Scientist: The target is the Gag-polypeptide of LTR copia-type from Helianthus annuus: MDNEFYNAFSSPITITQNALLENETGTSQKPPKLMDIDDYNAWSERFGNWVETYHLDAWEHTEEPYVRPTTNGVQQTIREMSIEEKKKYRYEKLMVSLLQQAIKEDILILLQHDGTAHSIWTELEAKFIGSDDMLKNKMSLMKKEFDLFRGLKSENTKQIIERYCNLVRNMSKLGIKKDTDELIEKLADALPHEIWGTFLMMLRNNRKEYKKLTLGEFIKHLEAQEIWSSEKLPE

The starting minibinder is: SRSERSELMREQFLIMQEWMINVVANFIENAKKGKATPESVEEFLKMFAFFMKHLRKFLRFLEELERDRRRRRRR

Predicted complex (target, then binder):
Amino acid sequence: MDNEFYNAFSSPITITQNALLENETGTSQKPPKLMDIDDYNAWSERFGNWVETYHLDAWEHTEEPYVRPTTNGVQQTIREMSIEEKKKYRYEKLMVSLLQQAIKEDILILLQHDGTAHSIWTELEAKFIGSDDMLKNKMSLMKKEFDLFRGLKSENTKQIIERYCNLVRNMSKLGIKKDTDELIEKLADALPHEIWGTFLMMLRNNRKEYKKLTLGEFIKHLEAQEIWSSEKLPE
Amino acid sequence: SRSERSELMREQFLIMQEWMINVVANFIENAKKGKATPESVEEFLKMFAFFMKHLRKFLRFLEELERDRRRRRRR
Repeated sequence: MDNEFYNAFSSPITITQNALLENETGTSQKPPKLMDIDDYNAWSERFGNWVETYHLDAWEHTEEPYVRPTTNGVQQTIREMSIEEKKKYRYEKLMVSLLQQAIKEDILILLQHDGTAHSIWTELEAKFIGSDDMLKNKMSLMKKEFDLFRGLKSENTKQIIERYCNLVRNMSKLGIKKDTDELIEKLADALPHEIWGTFLMMLRNNRKEYKKLTLGEFIKHLEAQEIWSSEKLPE
Repeated sequence: SRSERSELMREQFLIMQEWMINVVANFIENAKKGKATPESVEEFLKMFAFFMKHLRKFLRFLEELERDRRRRRRR
């Protein structure tokens, strides 16, 4: 009876949801966990607050690189360290351990660090900044490509449509939003006027129907018209 | 597939017919309002000629389908 009662509260879905929440916020014994580099900004604030709350003296090692003491150019053994040097050594090891616990392994292995807490911390931030900058640059380039989109002289209609759809799909994946009307008019304007001008004039003359089209429906009309153009009939 | 092409061609022609009906209605309405410019007349005639080319091609398409039915019956 008692074991069945406790097990009823621990459903697989409930256990999974509790584990995800614990990873985000941490516990008094475990720091908040970074599961995706894109969450770095929110995580770093929570992690910093957590470490300052529970391990204040270790937190300093993220700001200043630890240097192991030496004797005649050789690193000291732990026995050779003074009381104060041992204290710094222990805080360094603690901060490294906390970072290793808090950072998902597939992120941690990609960092170019020297094993110090400072290097792990600074390389993690550099990884995020590089990822974010790359995304922003990619978005900017795609917006420019959309604005300048035109059919090439070497392209037939099918090739123009394929290249346009790839661009629109990639823009959507990056969260670049365009209205359906804007998407249709861009493609329409990109088509060679000599071939498509009259067809598009007819469609635009049917304003109510044109305004209701999705991009896919518009493309279907273009493809159907291409079949008509390519069909050869005996005389 | 030939059957798929035939159905797509027929479907698109019927849609284009509806568009041309609306083009004619719009042109007549504008002419009644005294808004028929030489440019609007030229645009209308281009659209009308474009549709008439498709109509001629559609009639030939129907004729080819009828010849195919006759050949299949004899085979």

How does it sit?

Colleague: Its two helices lie against the target's C-terminal region, from Thr198 onward; all lower numbers here are the binder's. Helix 1 sets Trp19 among Phe199, Leu203, Asn206 and His221. Helix 2 puts Phe50 against Thr198, Phe199 and Met202, and both helices gather around Trp228. All structures and binding effects are computed from modelled interfaces, not measured.

Scientist: What happens with p.Glu43Asp and p.His54Glu?

Colleague: Predicted affinity is essentially unchanged, so the parent sequence stays. Asp43 still touches target Met201. Glu54 trades histidine's hydrogen bond to Gln225 for one to Trp228, perhaps an even exchange.

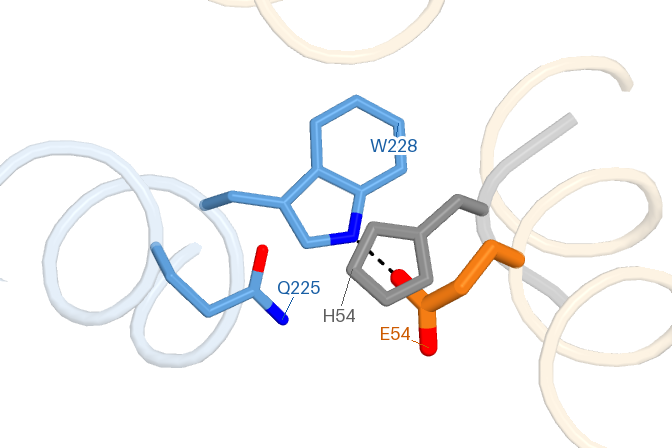
p.His54Glu beside Gln225 and Trp228, with the old side chain gray, the new orange and target residues blue. Throughout, dashed lines are the polar contacts of just the one model drawn; the discussion ignores those that don't recur across predictions.

Scientist: And p.Gln12Asn with p.Lys53Ala?

Colleague: Predicted affinity increases, and this mutant becomes the parent sequence. The shorter Asn12 hydrogen-bonds to target Gln225 instead of His221, still resting on Ala224 and Trp228. Binder Trp19 gains Met202, and His54 adds a bond to Trp228. Position 53 has no lasting contact either way, so Asn12 is the likelier cause, though it isn't isolated.

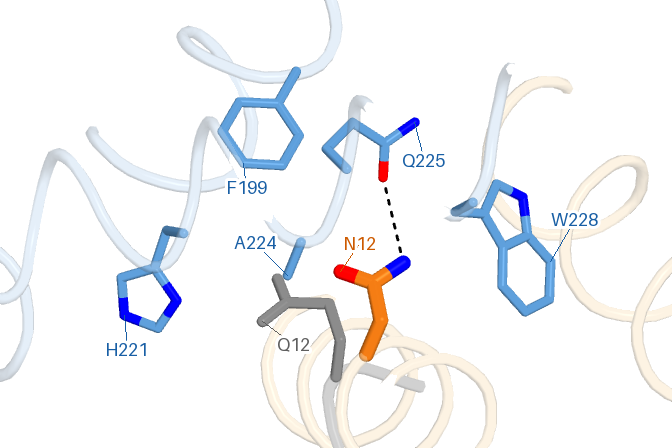
p.Gln12Asn with target His221, Ala224, Gln225 and Trp228.

Scientist: What about p.Phe13Gln and p.Trp19Thr?

Colleague: They decrease predicted affinity. Gln13 still meets target Trp228, but Thr19 reaches only Met202 and Asn206, losing Phe199, Leu203, His221 and the bond to Asn206's backbone. Threonine is probably too small to span that surface.

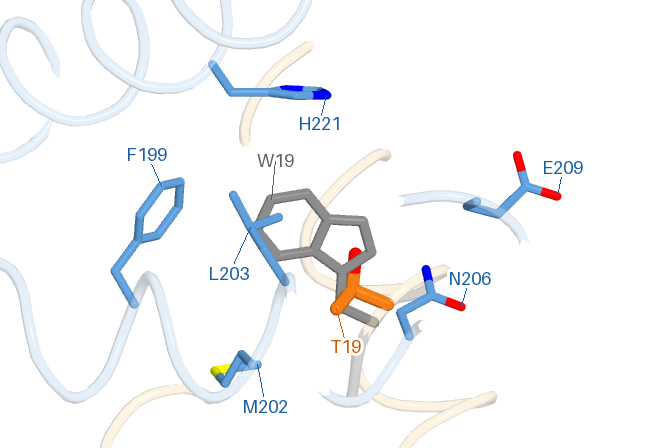
p.Trp19Thr among target Phe199, Met202, Leu203, Asn206 and His221.

Scientist: p.Phe50Asp with p.Arg60Gln?

Colleague: Predicted affinity decreases sharply. Asp50 hydrogen-bonds to target Thr198 but abandons Phe199 and Met202, a greasy patch that likely suits a ring better than a charge. Gln60 settles on Leu233 and Pro234, which arginine only grazes.

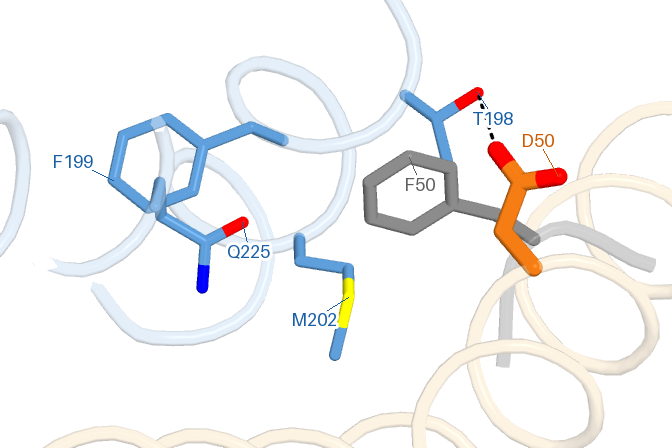
p.Phe50Asp near target Thr198, Phe199 and Met202.

Scientist: How do p.Asn12Ala and p.Asn30Glu fare?

Colleague: There is a large decrease in predicted affinity. Ala12 keeps target Ala224 but loses Trp228 and, having no amide, the Gln225 bond. Binder Trp19 and Asn22 also lose their bonds to Asn206. Position 30 makes no stable contact, which points tentatively to position 12.

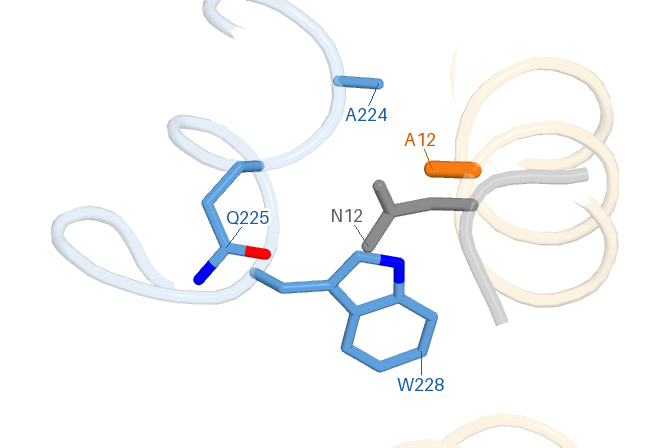
p.Asn12Ala beside target Ala224, Gln225 and Trp228.

Scientist: Suppose we take p.Trp19Tyr and p.Lys57Ile.

Colleague: Predicted affinity decreases steeply. Tyr19 holds target Leu203 and Asn206, but its smaller ring misses Phe199, Met202 and His221. Ile57 lacks the amine with which lysine bonds to the backbone of Trp228 and Glu231. Both losses may matter.

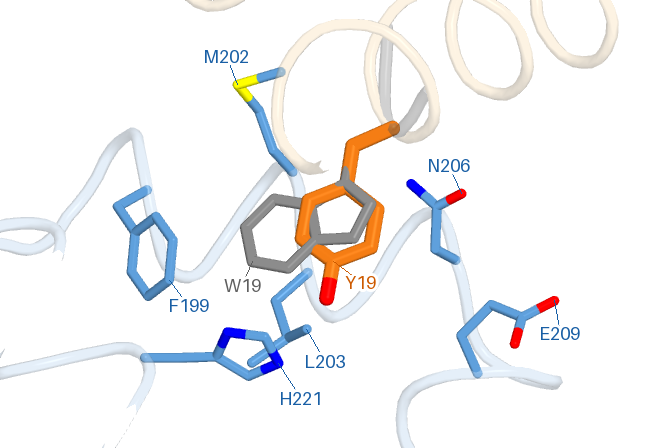
p.Trp19Tyr among target Phe199, Met202, Leu203, Asn206 and His221.

Scientist: And p.His54Lys plus p.Arg60Leu?

Colleague: That pair decreases predicted affinity. Lys54 keeps the bond to target Gln225 but not to Trp228, and binder Asn12 and Phe13 slip off that ring. Leu60 remains marginal, so the loosening around Trp228 may be responsible.

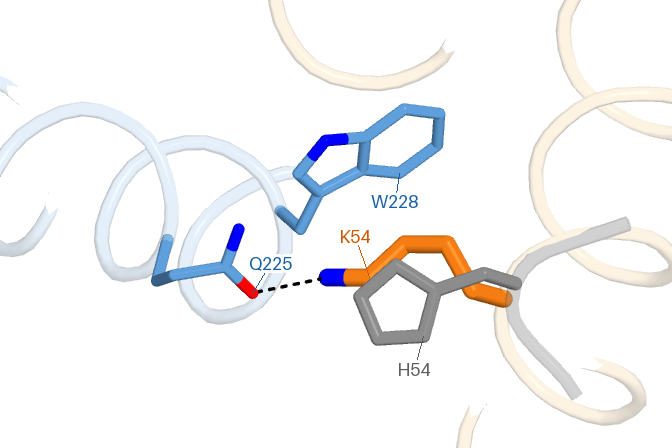
p.His54Lys beside target Gln225 and Trp228.

Scientist: What do p.Arg60Ala and p.Glu64Asn do?

Colleague: Predicted affinity decreases. Ala60 touches target Pro234, while Asn64 gives up glutamate's contact with it. Farther off, the Asn12–Gln225 and His54–Trp228 bonds disappear, so the cost may be indirect.

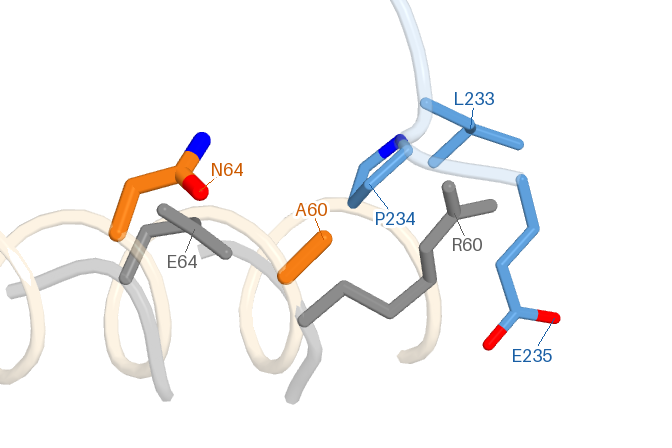
p.Arg60Ala and p.Glu64Asn near target Leu233, Pro234 and Glu235.

Scientist: Consider p.Arg5Lys with p.Met20Arg.

Colleague: The decrease in predicted affinity is large. Lys5 stays positive yet loses arginine's salt bridge to target Glu231 and bond to Ser230, merely brushing Ile227. Arg20 leaves Met202, whose nonpolar side chain probably suits methionine better.

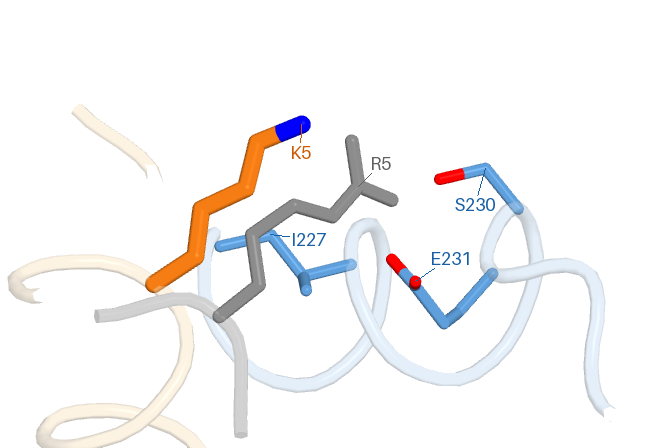
p.Arg5Lys near target Ile227, Ser230 and Glu231.

Scientist: p.Met9Ala and p.Glu43Tyr?

Colleague: Predicted affinity decreases greatly, and no reliable binding pose emerges. In the parent sequence, Met9 lies on target Trp228 and Glu231, and Glu43 on Met201. Alanine could leave a gap or tyrosine could crowd, but no contacts are available to decide.

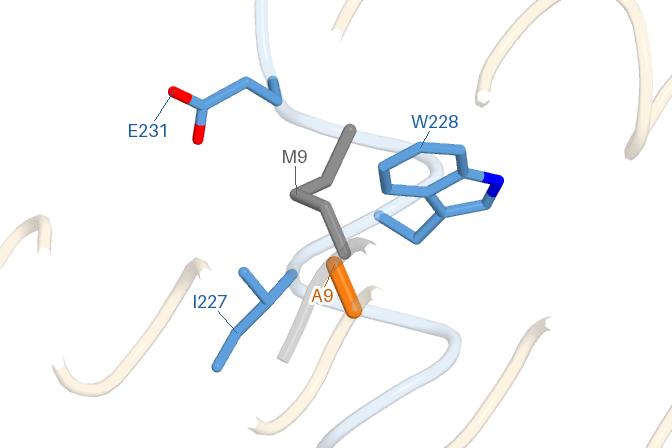
p.Met9Ala with target Ile227, Trp228 and Glu231.

Scientist: How about p.Ile15Leu and p.Phe61Glu?

Colleague: This mutant shows a steep decrease in predicted affinity. Leu15 still meets target His221, though binder Trp19 no longer does. Glu61 loses phenylalanine's faint touch on Leu233, and the His54–Trp228 bond goes. These modest shifts don't fully explain the size of the drop.

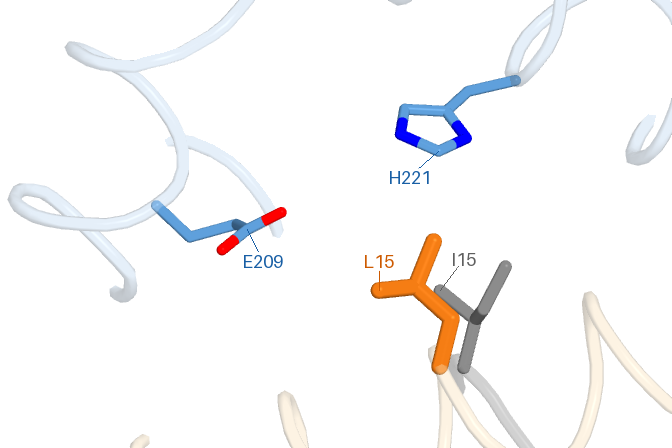
p.Ile15Leu near target Glu209 and His221.

Scientist: And p.Arg60Tyr with p.Glu64Leu?

Colleague: Predicted affinity decreases. Tyr60 lies against target Leu233 and Pro234, but Leu64 leaves Pro234, and again His54 loses its Trp228 bond. Extra packing on this loop apparently doesn't compensate.

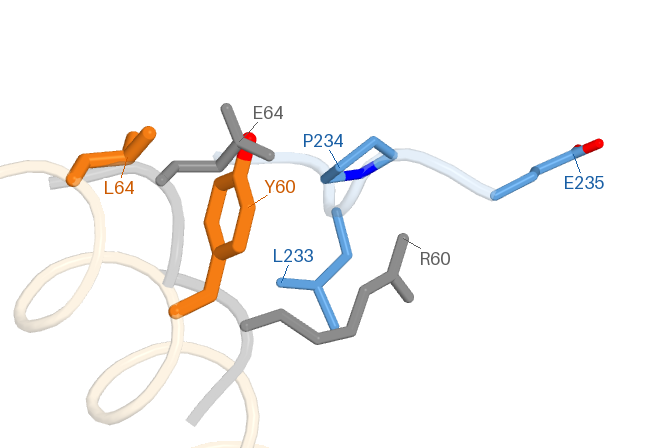
p.Arg60Tyr and p.Glu64Leu near target Leu233, Pro234 and Glu235.

Scientist: What comes of p.Ile15Val and p.Lys57Ala?

Colleague: A decrease in predicted affinity. Val15 retains target His221, whereas Ala57 only touches Trp228, giving up Glu231, Leu233 and the backbone bonds. Lysine's reach and amine are probably missed, despite a new salt bridge from binder Glu11 to Lys220.

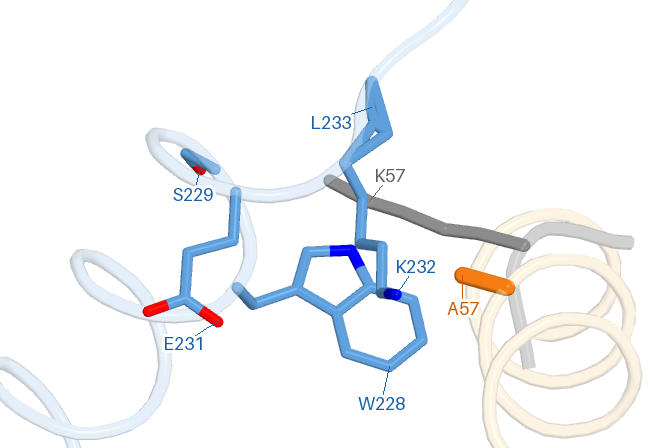
p.Lys57Ala beside target Trp228, Glu231 and Leu233.

Scientist: p.Phe50Ile together with p.His54Asp?

Colleague: Predicted affinity decreases sharply, and the binder's placement becomes uncertain. The changes remove the ring lying on target Phe199 and Met202 and the histidine linking Gln225 and Trp228. Glutamate at 54 is tolerated in another pairing, so charge alone seems an unlikely explanation.

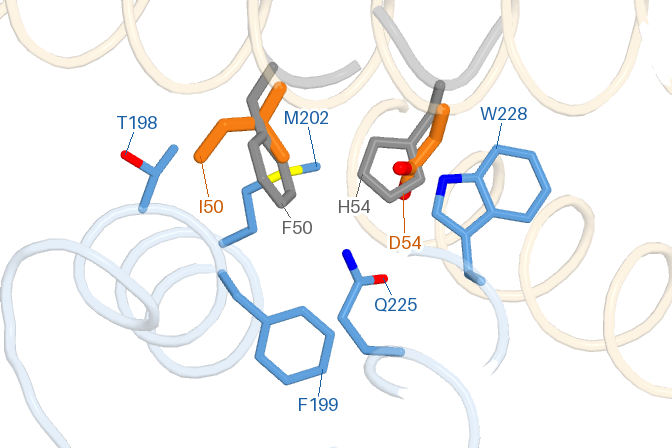
p.Phe50Ile and p.His54Asp, laid onto the parent sequence's pose, with target Phe199, Met202, Gln225 and Trp228.

Scientist: What about p.Glu18Arg and p.Lys46Gln?

Colleague: They increase predicted affinity, making this the parent sequence. Glu18 only grazes target Asn206, whereas Arg18 forms a salt bridge with Glu209, which binder Trp19 now contacts too. Position 46 stays at the fringe near Thr198. Reversing the charge near an acidic residue plausibly helps, though the changes aren't separated.

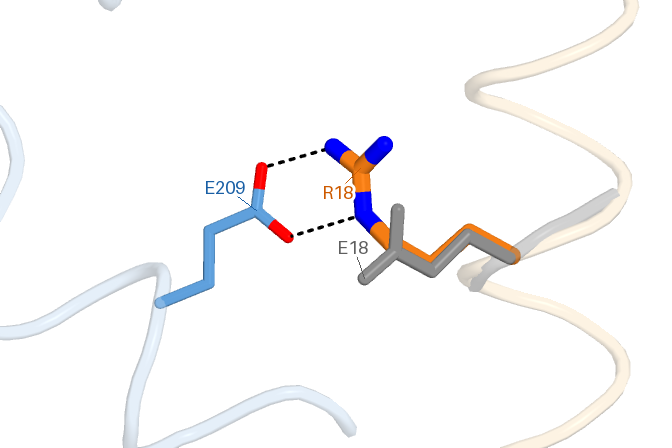
p.Glu18Arg beside target Glu209.

Scientist: And p.Val23Glu with p.Asn26Thr?

Colleague: Predicted affinity decreases by a wide margin. Glu23 adds a hydrogen bond to target Asn205, but Thr26 loses asparagine's bonds to that residue's side chain and backbone. Binder Trp19's bond to Asn206 goes too. The new bond seems a poor substitute for that network.

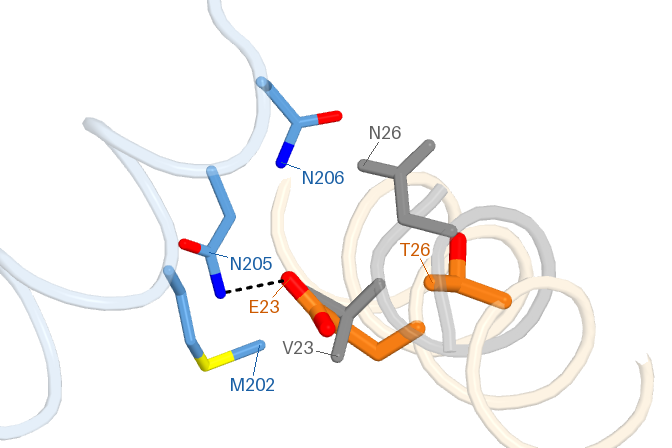
p.Val23Glu and p.Asn26Thr near target Met202, Asn205 and Asn206.

Scientist: p.Met9Lys and p.Lys57Ile?

Colleague: Here predicted affinity decreases. Lys9 forms a salt bridge with target Glu231, but binder Arg5 loses its own, so little may be gained. Ile57 preserves the packing without the backbone bonds, again suggesting the amine matters.

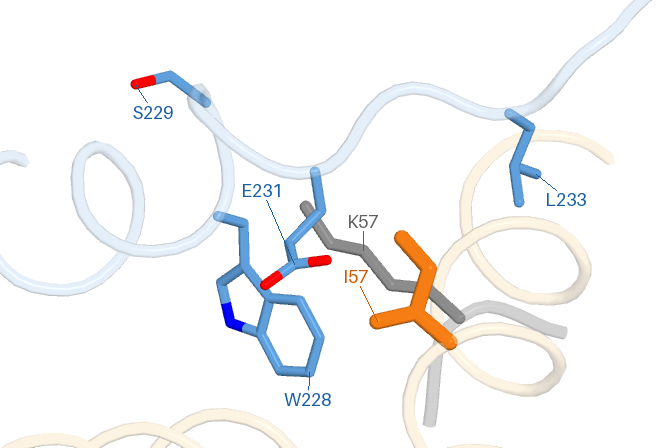
p.Lys57Ile beside target Trp228, Glu231 and Leu233.

Scientist: How do p.Trp19Glu and p.Phe50Leu compare?

Colleague: They bring a large decrease in predicted affinity. Leu50 keeps phenylalanine's partners, but Glu19 touches only target Leu203, and the Arg18–Glu209 bridge breaks. A carboxylate probably suits neither this largely nonpolar surface nor nearby Glu209.

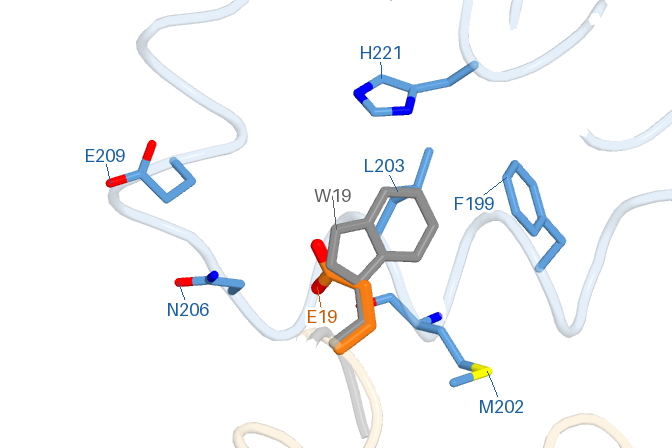
p.Trp19Glu among target Phe199, Leu203, Asn206, Glu209 and His221.

Scientist: Which design comes out best?

Colleague: The one carrying p.Gln12Asn, p.Glu18Arg, p.Lys46Gln and p.Lys53Ala, with a confidently modelled interface and higher predicted affinity than the start: SRSERSELMRENFLIMQRWMINVVANFIENAKKGKATPESVEEFLQMFAFFMAHLRKFLRFLEELERDRRRRRRR

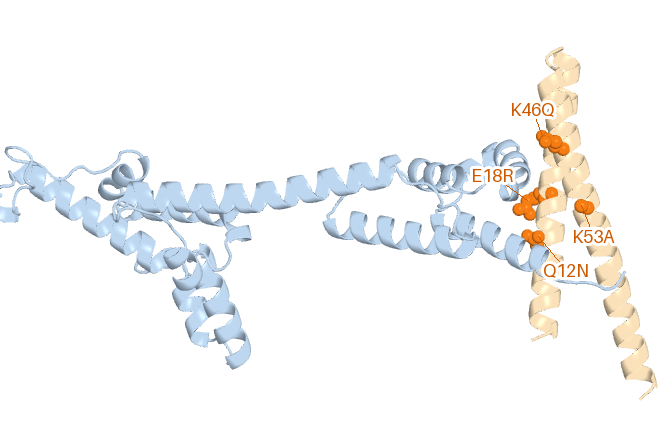
The final complex, target pale blue and binder pale orange, with side chains differing from the start as orange spheres.

Scientist: So what does this target want?

Colleague: Changes come in pairs, so each assignment is an inference. The predictions favor large aromatics at binder positions 19 and 50, tryptophan and phenylalanine, over the target's Phe199 and Met202, with Met20 alongside. Around Trp228 they favor Met9's long nonpolar chain, Asn12 and His54 bonding to Gln225, and Lys57's amine reaching the backbone. At the edges, they favor arginines at 5 and 18 for Glu231 and Glu209, and Asn26's amide for Asn205. They argue against shrinking Trp19 or Phe50, placing charges on the nonpolar patch, stripping the bonding groups from 12, 26 or 57, and relying on position 60 for extra packing.